# Design review: a helical minibinder for a Nitrospirota B12-binding domain protein

The target is a B12-binding domain-containing protein from Nitrospirota, and the sequence used may be just one domain of it.

Target sequence: MAIEHYVTKHIQQKIFSAMNQLPVAEFGAKVVVACPPGEEHDIAALTVAYRCRVRGCRVYYLGANVPVASLANLCGKVEPDLTILSFPLALSDDKATELVQALANEVSPASNLAVGGHGAIAMRDLFVKYNITVLEDFAELDHKLDRLMRQSSSRA

The starting binder has 63 residues and two helices: MSRRKEIIEEIELLLNRLMRIFEEILDRAKSVSSEEEVEELLEEFDEEADKILDAIFRFMKRR

Computed backbone of the complex, before any changes:
């Protein structure tokens, strides 16, 4: 809806601007953050990216509605330590199956893949079937980022 | 490292609060019907968000 879209864009711009004011991470784990195809509401994903930046991750924020092929291509070039997809809403059963199969086939080989958001929780059984990690809340995200940053420091 | 971890935890609490605020603002936007109501809603968001974002920025600079 137009009013909700306008408010969403305002919030998005403010958070993105604030994230870009944080010091640039010169060293740290590489994290890709995106919303899946068909998902235009990326405020939660942007908040995830912000959390990664605060912890010192090198963040590649792709935003909303990212095709699986584009994501897979980026993962092949960047070789991220983690890719996080935000699902604020669940997909229909047939679209969810098609998407999760594509992620498992094209993205999981190139990157550790985790998913989060209310939609990911609603589709949990499908993600688990394809061995894709579901982050239940921000505490799980934070623990995963902590582990990731420790592993990155060890390689340095 | 304990001090750095404590600072990060404070920032994460601030980020959690920011998330709740924008979720509340988005929910209220569903029932807003006038331009004046939209402007008041966004001003409320900006005031609260700016306080939180400024605090996060200051914590990030305290190293």
């Amino acid at each position: 809806m137009a009013i909700e879209h306008y408010v969403t864009k305002h919030i998005q711009q403010k958070i993105f601007s604030a994230m870009n004011q944080l010091p640039v991470a010169e060293f740290g784990a590489k994290v890709v953050v995106a919303c899946p195809p068909g998902e235009e509401h990326d405020i939660a994903a942007l908040t995830v990216a912000y959390r990664c930046r605060v912890r010192g991750c090198r963040v590649y924020y792709l935003g909303a509605n990212v095709p699986v092929a584009s994501l897979a291509n980026l993962c092949g070039k960047v070789e991220p330590d983690l890719t996080i997809l935000s699902f604020p809403l669940a997909l229909s059963d047939d679209k969810a199956t098609e998407l999760v199969q594509a992620l498992a086939n094209e993205v999981s080989p190139a990157s550790n893949l985790a998913v989060g958001g209310h939609g990911a929780i609603a589709m949990r059984d499908l993600f688990v079937k394809y061995n894709i990690t579901v982050l239940e809340d921000f505490a799980e995200l934070d623990h995963k980022l902590d582990r990731l940053m420790r592993q990155s420091s060890s390689r340095a | 490292m304990s001090r750095r971890k404590e600072i990060i935890e404070e920032i994460e609490l601030l980020l959690n609060r920011l998330m709740r605020i924008f979720e509340e603002i988005l929910d209220r936007a569903k029932s807003v019907s006038s331009e004046e109501e939209v402007e008041e809603l966004l001003e409320e968001f900006d005031e609260e968000a700016d306080k939180i974002l400024d605090a996060i920025f200051r914590f990030m600079k305290r190293r």

The site is mostly helical. It runs along the target's N-terminal stretch from Ile3 to Leu22, crosses a helix carrying Ile43, Thr47, Tyr50, Arg51, Val54 and Arg55, and reaches Phe138, Asp142 and Asp146. All structures and binding outcomes here are computed, and none comes from an experiment. Each step edits the best design so far, called the parent, and is judged against it.

Step 1. Phe57His changes a residue in the binder's second helix that only grazes target Gln21. Predicted binding is improved, and the edit is kept. His57 lies against target Ala18 and Leu22 and hydrogen-bonds to target Tyr50, although some packing elsewhere is lost. The gain probably comes from a ring that can both pack and offer a polar partner.

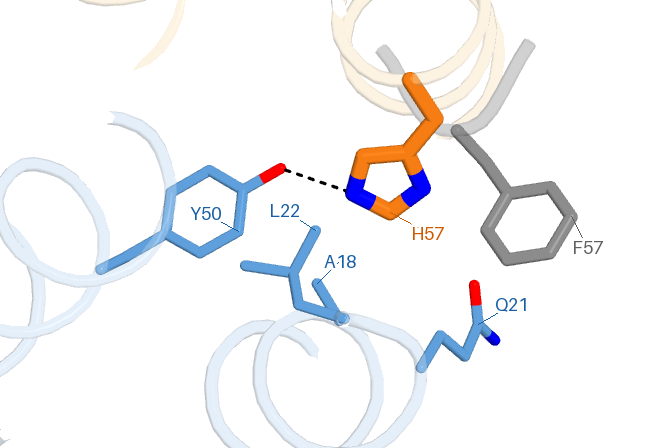
Phe57His beside target Ala18, Gln21, Leu22 and Tyr50, with the old side chain gray, the new one orange and target residues blue. In every panel, a dashed line is a polar contact in that particular model; the text counts only contacts that most of the models share.

Step 2. In Ile8Leu + Phe45Met, the first-helix isoleucine skims target Arg55, and the second-helix phenylalanine rests on target His10, Ile11 and Lys14. Predicted binding is essentially unchanged, so the parent stays. Both replacements keep those partners, suggesting that a flexible hydrophobic chain can stand in for the ring at 45.

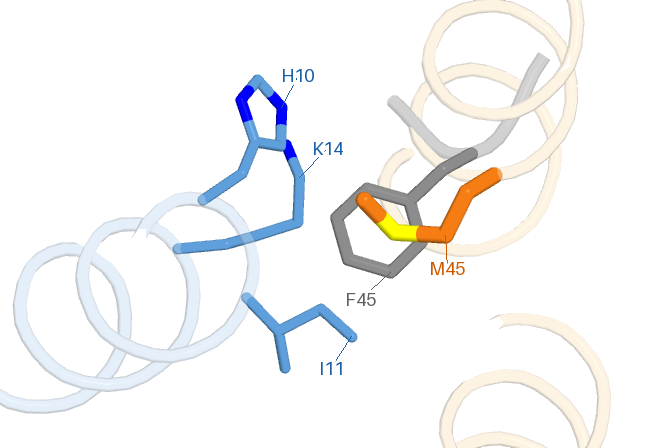
Phe45Met with target His10, Ile11 and Lys14.

Step 3. Leu15Gln puts an amide where the first helix packs against target Tyr50 and Arg51. The modelled interaction gets stronger, and this design becomes the parent. Gln15 touches target Arg51 and Val54. A polar tip may suit the arginine's surroundings better, but no new hydrogen bond appears to confirm that.

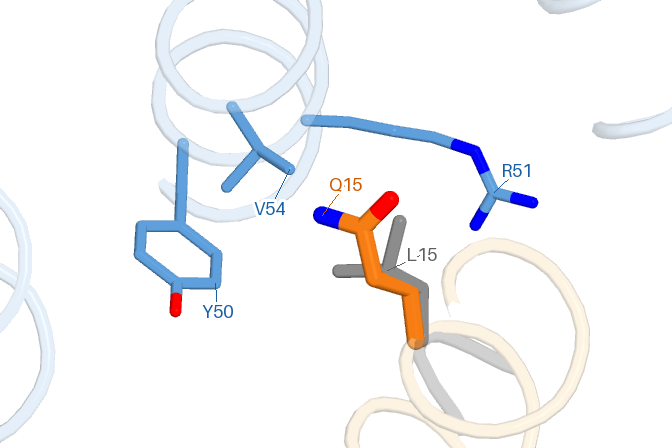
Leu15Gln with target Tyr50, Arg51 and Val54.

Step 4. Glu12Ser shortens a first-helix residue that forms a salt bridge with target Arg55 but also presses against the like-charged Asp142. The modelled interaction holds level, and Glu12 stays. Serine hydrogen-bonds to both target residues and keeps the backbone bond to Arg51. Losing an attraction and a repulsion together may roughly cancel.

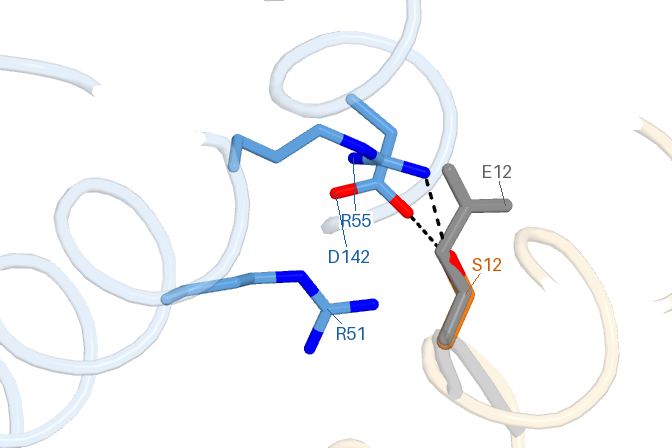
Glu12Ser with target Arg51, Arg55 and Asp142.

Step 5. Ile8Trp enlarges the binder residue that brushes target Arg55. There is no real change in predicted binding, and the edit is dropped. The indole reaches target Val54 and Arg55 while binder Gln15 loses Val54, so one contact may simply replace another.

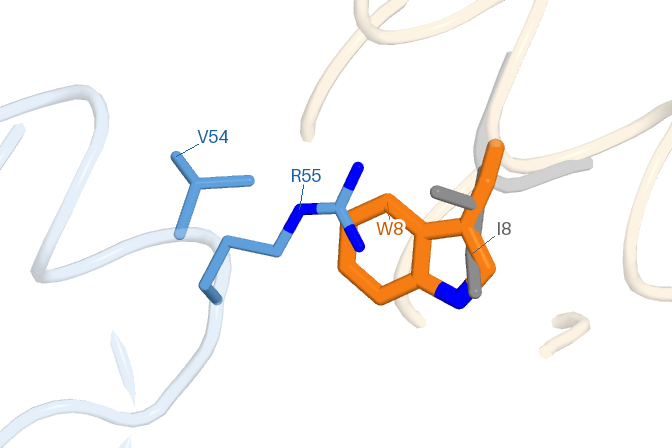
Ile8Trp with target Val54 and Arg55.

Step 6. Gln15Ala + Leu26Ile alters the first helix where glutamine meets target Arg51 and Val54 and leucine meets Thr8, Ile11 and Ile43. Predicted binding is sharply reduced, and the parent stands. Ala15 no longer reaches Val54, and Ile26 gives up Thr8. Either loss of reach could be responsible.

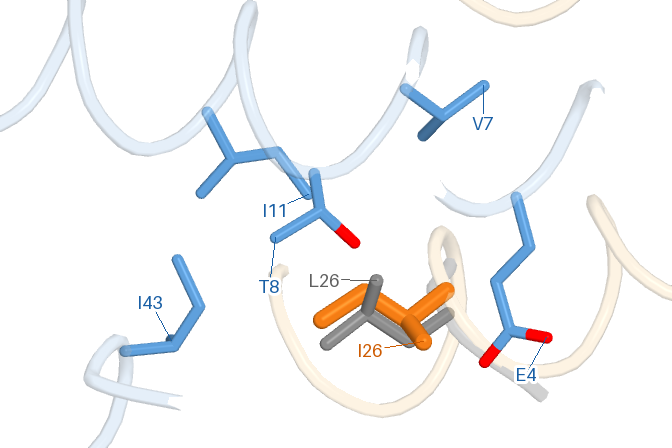
Leu26Ile with target Glu4, Val7, Thr8, Ile11 and Ile43.

Step 7. Leu18Tyr replaces a first-helix leucine that leans on target Tyr50. The modelled interaction gets much weaker, so Leu18 remains. The new ring touches the same tyrosine, and the contacts do not explain the drop. Crowding by the larger side chain is one possibility.

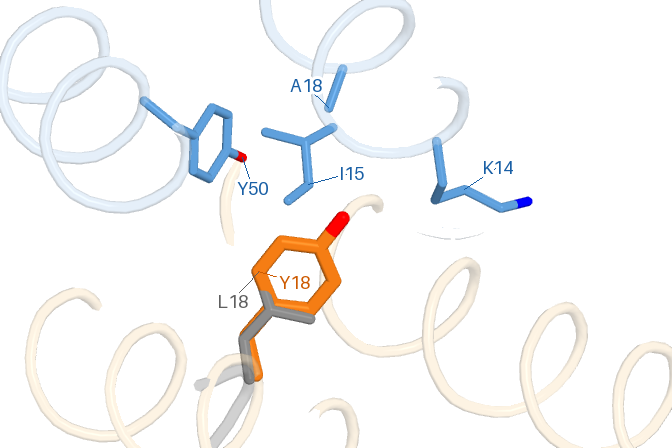
Leu18Tyr with target Lys14, Ile15, Ala18 and Tyr50.

Step 8. Lys30Pro + Leu42Ala changes a lysine late in the first helix, touching target Glu4, and a second-helix leucine lying across target Tyr6, Val7 and His10. Predicted binding is greatly reduced, and neither edit is kept. The binder cannot be placed reliably, so its new contacts are unknown. Proline could disrupt the helix and alanine could leave a hydrophobic gap, but their effects cannot be separated.

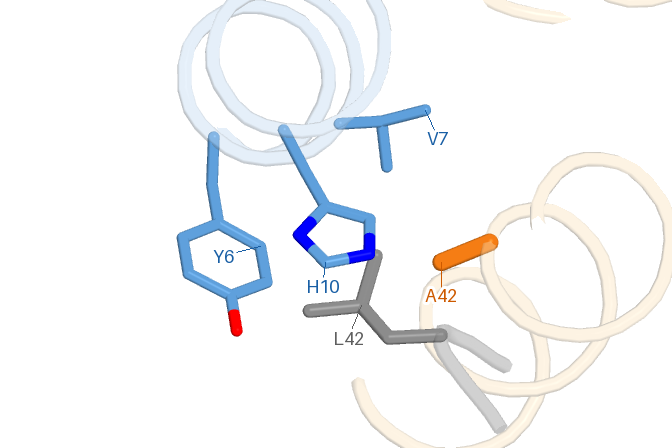
Leu42Ala with target Tyr6, Val7 and His10.

Step 9. Ile8Val + Ala29Tyr pairs an edit at the fringe of target Arg55 with one at a first-helix alanine set against target Val7. The modelled interaction gets weaker, and the parent is retained. Val8 still only grazes Arg55. Tyr29 keeps Val7 and hydrogen-bonds to target Glu4, but binder Leu26, Lys30 and Val32 lose their contacts with target Thr8, Glu4 and Ile3, respectively. The ring may wedge this end apart, though it is not tested alone.

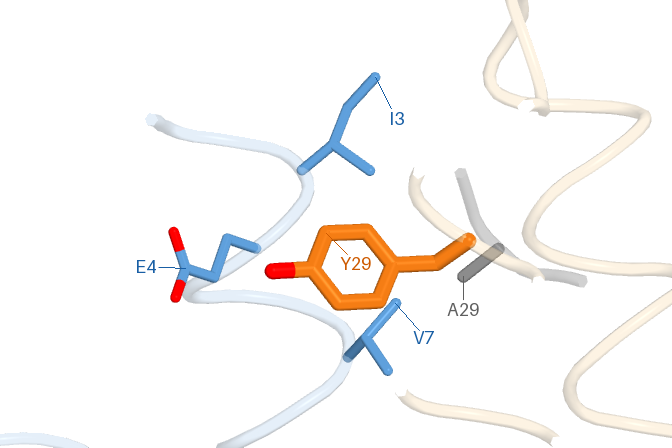
Ala29Tyr with target Ile3, Glu4 and Val7.

Step 10. Gln15Trp swaps the binder glutamine beside target Arg51 and Val54 for an indole. Predicted binding is reduced by a wide margin, and Gln15 stays. Tryptophan lies instead on target Ile15, Thr47 and Tyr50, hydrogen-bonding to Thr47. Binder Asn16 loses its hydrogen bond to Arg51 and Leu18 loses Tyr50, suggesting that the bulk disturbs its neighbours.

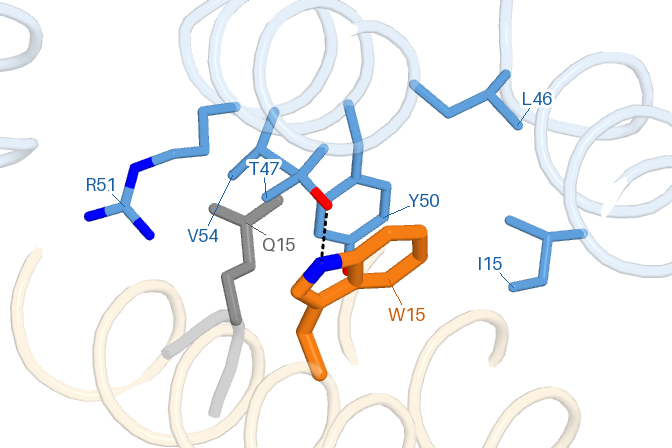
Gln15Trp with target Ile15, Leu46, Thr47, Tyr50, Arg51 and Val54.

Step 11. Phe22Tyr + Asp46Asn edits both helices. The phenylalanine sits among target Ile11, Ile15 and Ile43, while the aspartate hydrogen-bonds to target His10 and pairs with Lys14. The result is a far weaker modelled interaction, and both edits are discarded. Tyr22 adds a hydrogen bond to target Thr47, but binder Met19 loses Ala44 and Thr47. Asn46 keeps the His10 bond without the salt bridge. The hydroxyl, the missing charge or both may be costly.

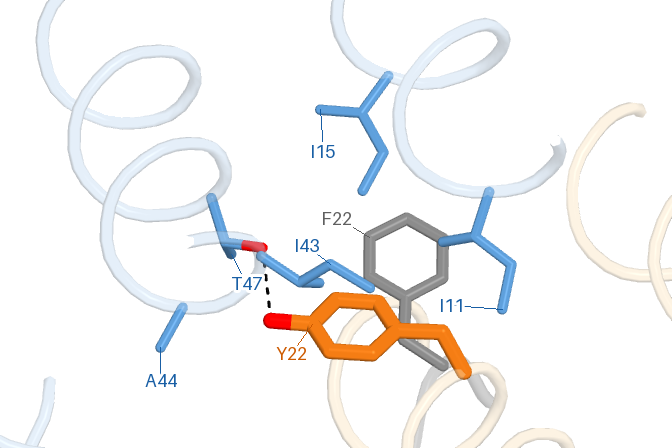
Phe22Tyr with target Ile11, Ile15, Ile43, Ala44 and Thr47.

Step 12. Asp50Tyr replaces a second-helix aspartate that forms a salt bridge with target Lys14. Predicted binding is heavily reduced, so the aspartate stays. The binder's new tyrosine finds no stable partner on the target, which points to the lost charge pairing as the likely cause.

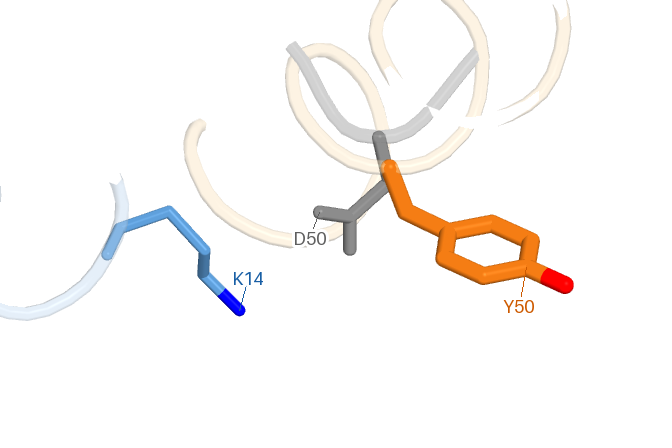
Asp50Tyr with target Lys14.

Step 13. Met19Trp + Leu53Tyr brings an aromatic residue into each helix. The methionine contacts target Ala44, Thr47 and Phe138, and the leucine contacts target Lys14, Ala18 and Tyr50. Predicted binding is improved, and both edits pass into the parent. Each ring keeps the old partners, and Trp19 also reaches target Ile43, though some packing on target Tyr50 and Val54 is lost elsewhere. Broader surface coverage plausibly helps, but neither edit can be credited individually.

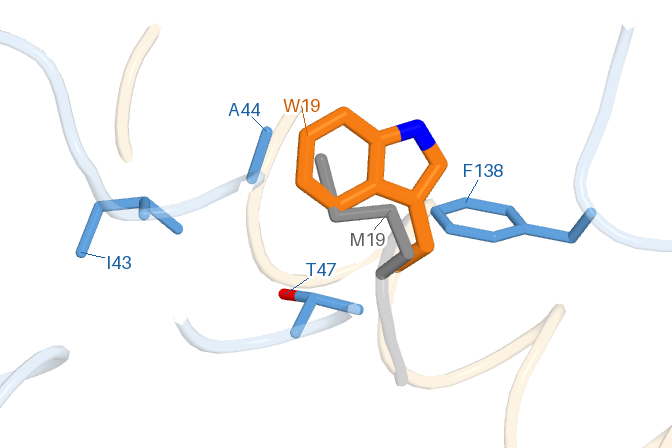
Met19Trp with target Ile43, Ala44, Thr47 and Phe138.

Step 14. Ile8Leu + Ile25Thr changes first-helix residues in marginal contact with the target, the former at Arg55 and the latter at Val7 and Ile11. The modelled interaction is about as strong as before, and the parent is kept. Leu8 remains peripheral and Thr25 settles against target Ile11, apparently too small a change to matter.

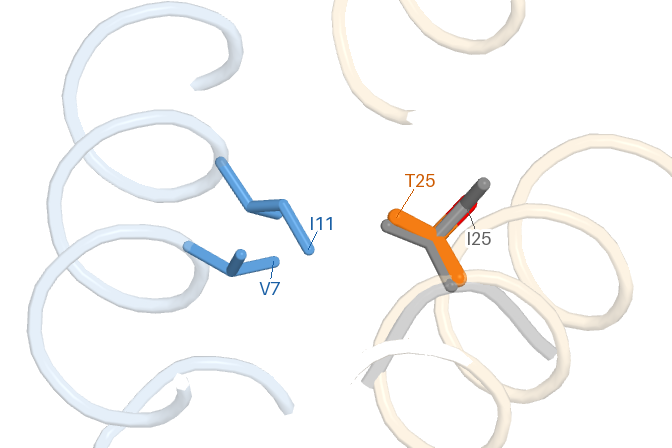
Ile25Thr with target Val7 and Ile11.

Step 15. Ile25Thr is now made alone, at the same light contact with target Val7 and Ile11. Predicted binding is unchanged, and Ile25 stays. Threonine again meets target Ile11, perhaps because it preserves isoleucine's branched shape.

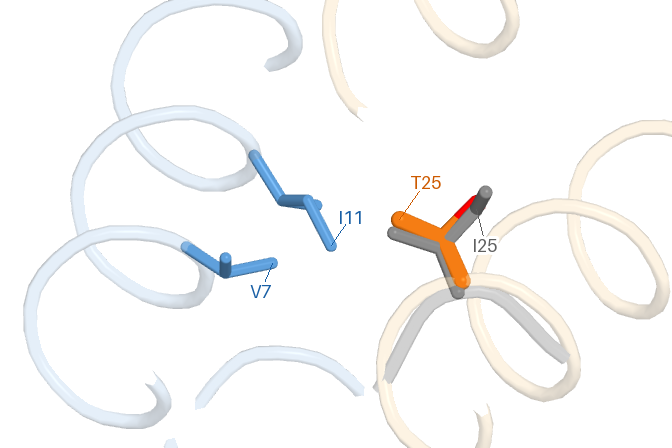
Ile25Thr, as a single edit, with target Val7 and Ile11.

Step 16. Met60Ala trims a residue near the end of the second helix that covers target Leu22 and Val54. The modelled interaction hardly moves, and the edit is not adopted. Alanine only skims Val54, but binder Ile11 and Ile56 now pack there, and His57 hydrogen-bonds to the backbone of target Ala18. These contacts may compensate.

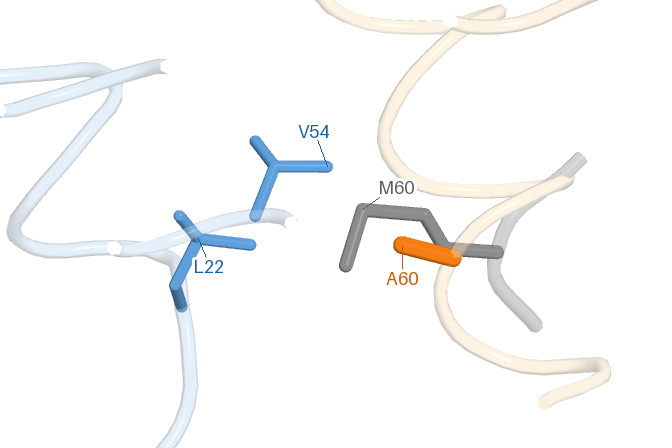
Met60Ala with target Leu22 and Val54.

Step 17. Ile8Leu by itself moves the branch point of the binder side chain that grazes target Arg55. Predicted binding stays about the same, as does the parent. Leucine packs more fully on the arginine, but this edge contact seems to contribute little.

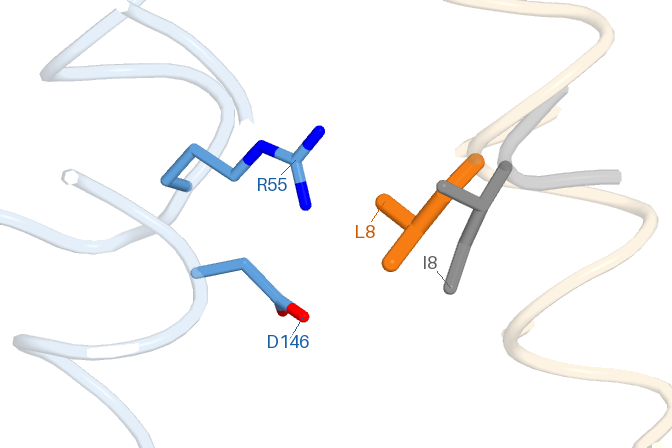
Ile8Leu with target Arg55 and Asp146.

Step 18. Lys5Glu + Ile8Leu reverses the charge of a first-helix residue with no persistent target contact and revisits the isoleucine near target Arg55. Again the modelled interaction is little changed, and neither edit is carried forward. Leu8 rests on Arg55, while Glu5 remains unengaged, which probably explains why its charge makes little difference.

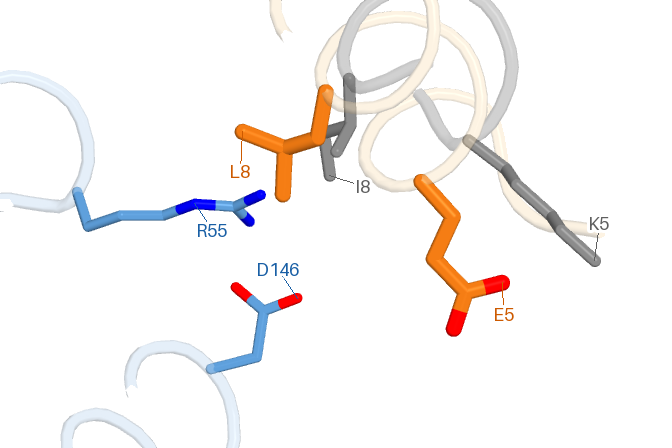
Lys5Glu + Ile8Leu with target Arg55 and Asp146.

Step 19. Ala29Thr + Val38Trp enlarges the binder alanine on target Val7 and a second-helix valine on target Ile3 and Tyr6. Predicted binding is markedly reduced, and the parent stands. Thr29 keeps Val7, but Trp38 holds only Ile3. Binder Leu26, Lys30 and Val32 lose the same contacts as in step 9, suggesting that this end has little spare room, whichever edit is responsible.

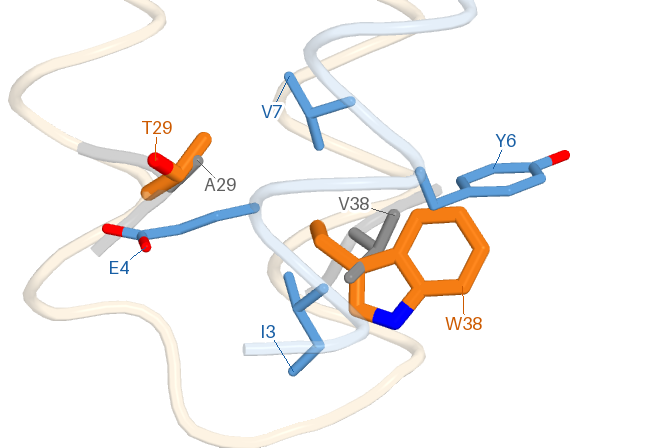
Ala29Thr + Val38Trp with target Ile3, Glu4, Tyr6 and Val7.

The best design is the one from step 13, carrying Leu15Gln + Met19Trp + Leu53Tyr + Phe57His. Its predicted binding is much improved over the start, and its interface is modelled with confidence.

Final sequence: MSRRKEIIEEIELLQNRLWRIFEEILDRAKSVSSEEEVEELLEEFDEEADKIYDAIHRFMKRR

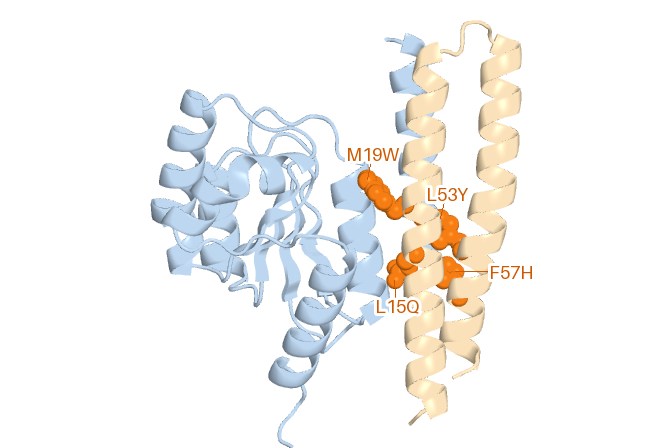
The final complex, with the target pale blue, the binder pale orange and side chains that differ from the start as orange spheres.

Against this target, the predictions favor a hydrophobic centre, with binder Phe22, Leu26, Leu42 and Phe45 covering the patch around target Val7, Ile11, Ile15 and Ile43. They also favor acidic residues facing target Lys14, with clearer evidence for binder Asp50 than for Asp46. Binder His57 supplies a polar ring for target Gln21 and Tyr50, and medium-sized Gln15 suits the space beside target Arg51. Binder Trp19, near target Phe138, and Tyr53, near target Ala18, are favored as a pair.

Binder positions 5, 8, 12, 25, 45 and 60 accept the replacements tried with little predicted effect. The predictions argue against tryptophan at 15 and tyrosine at 18 or 50. With less certainty, because the edits came in pairs, they also discourage added bulk at 29 and 38, alanine at 15 or 42, isoleucine at 26, tyrosine at 22 and proline at 30. A new hydrogen bond is not enough to improve predicted binding here when neighbouring contacts are lost with it.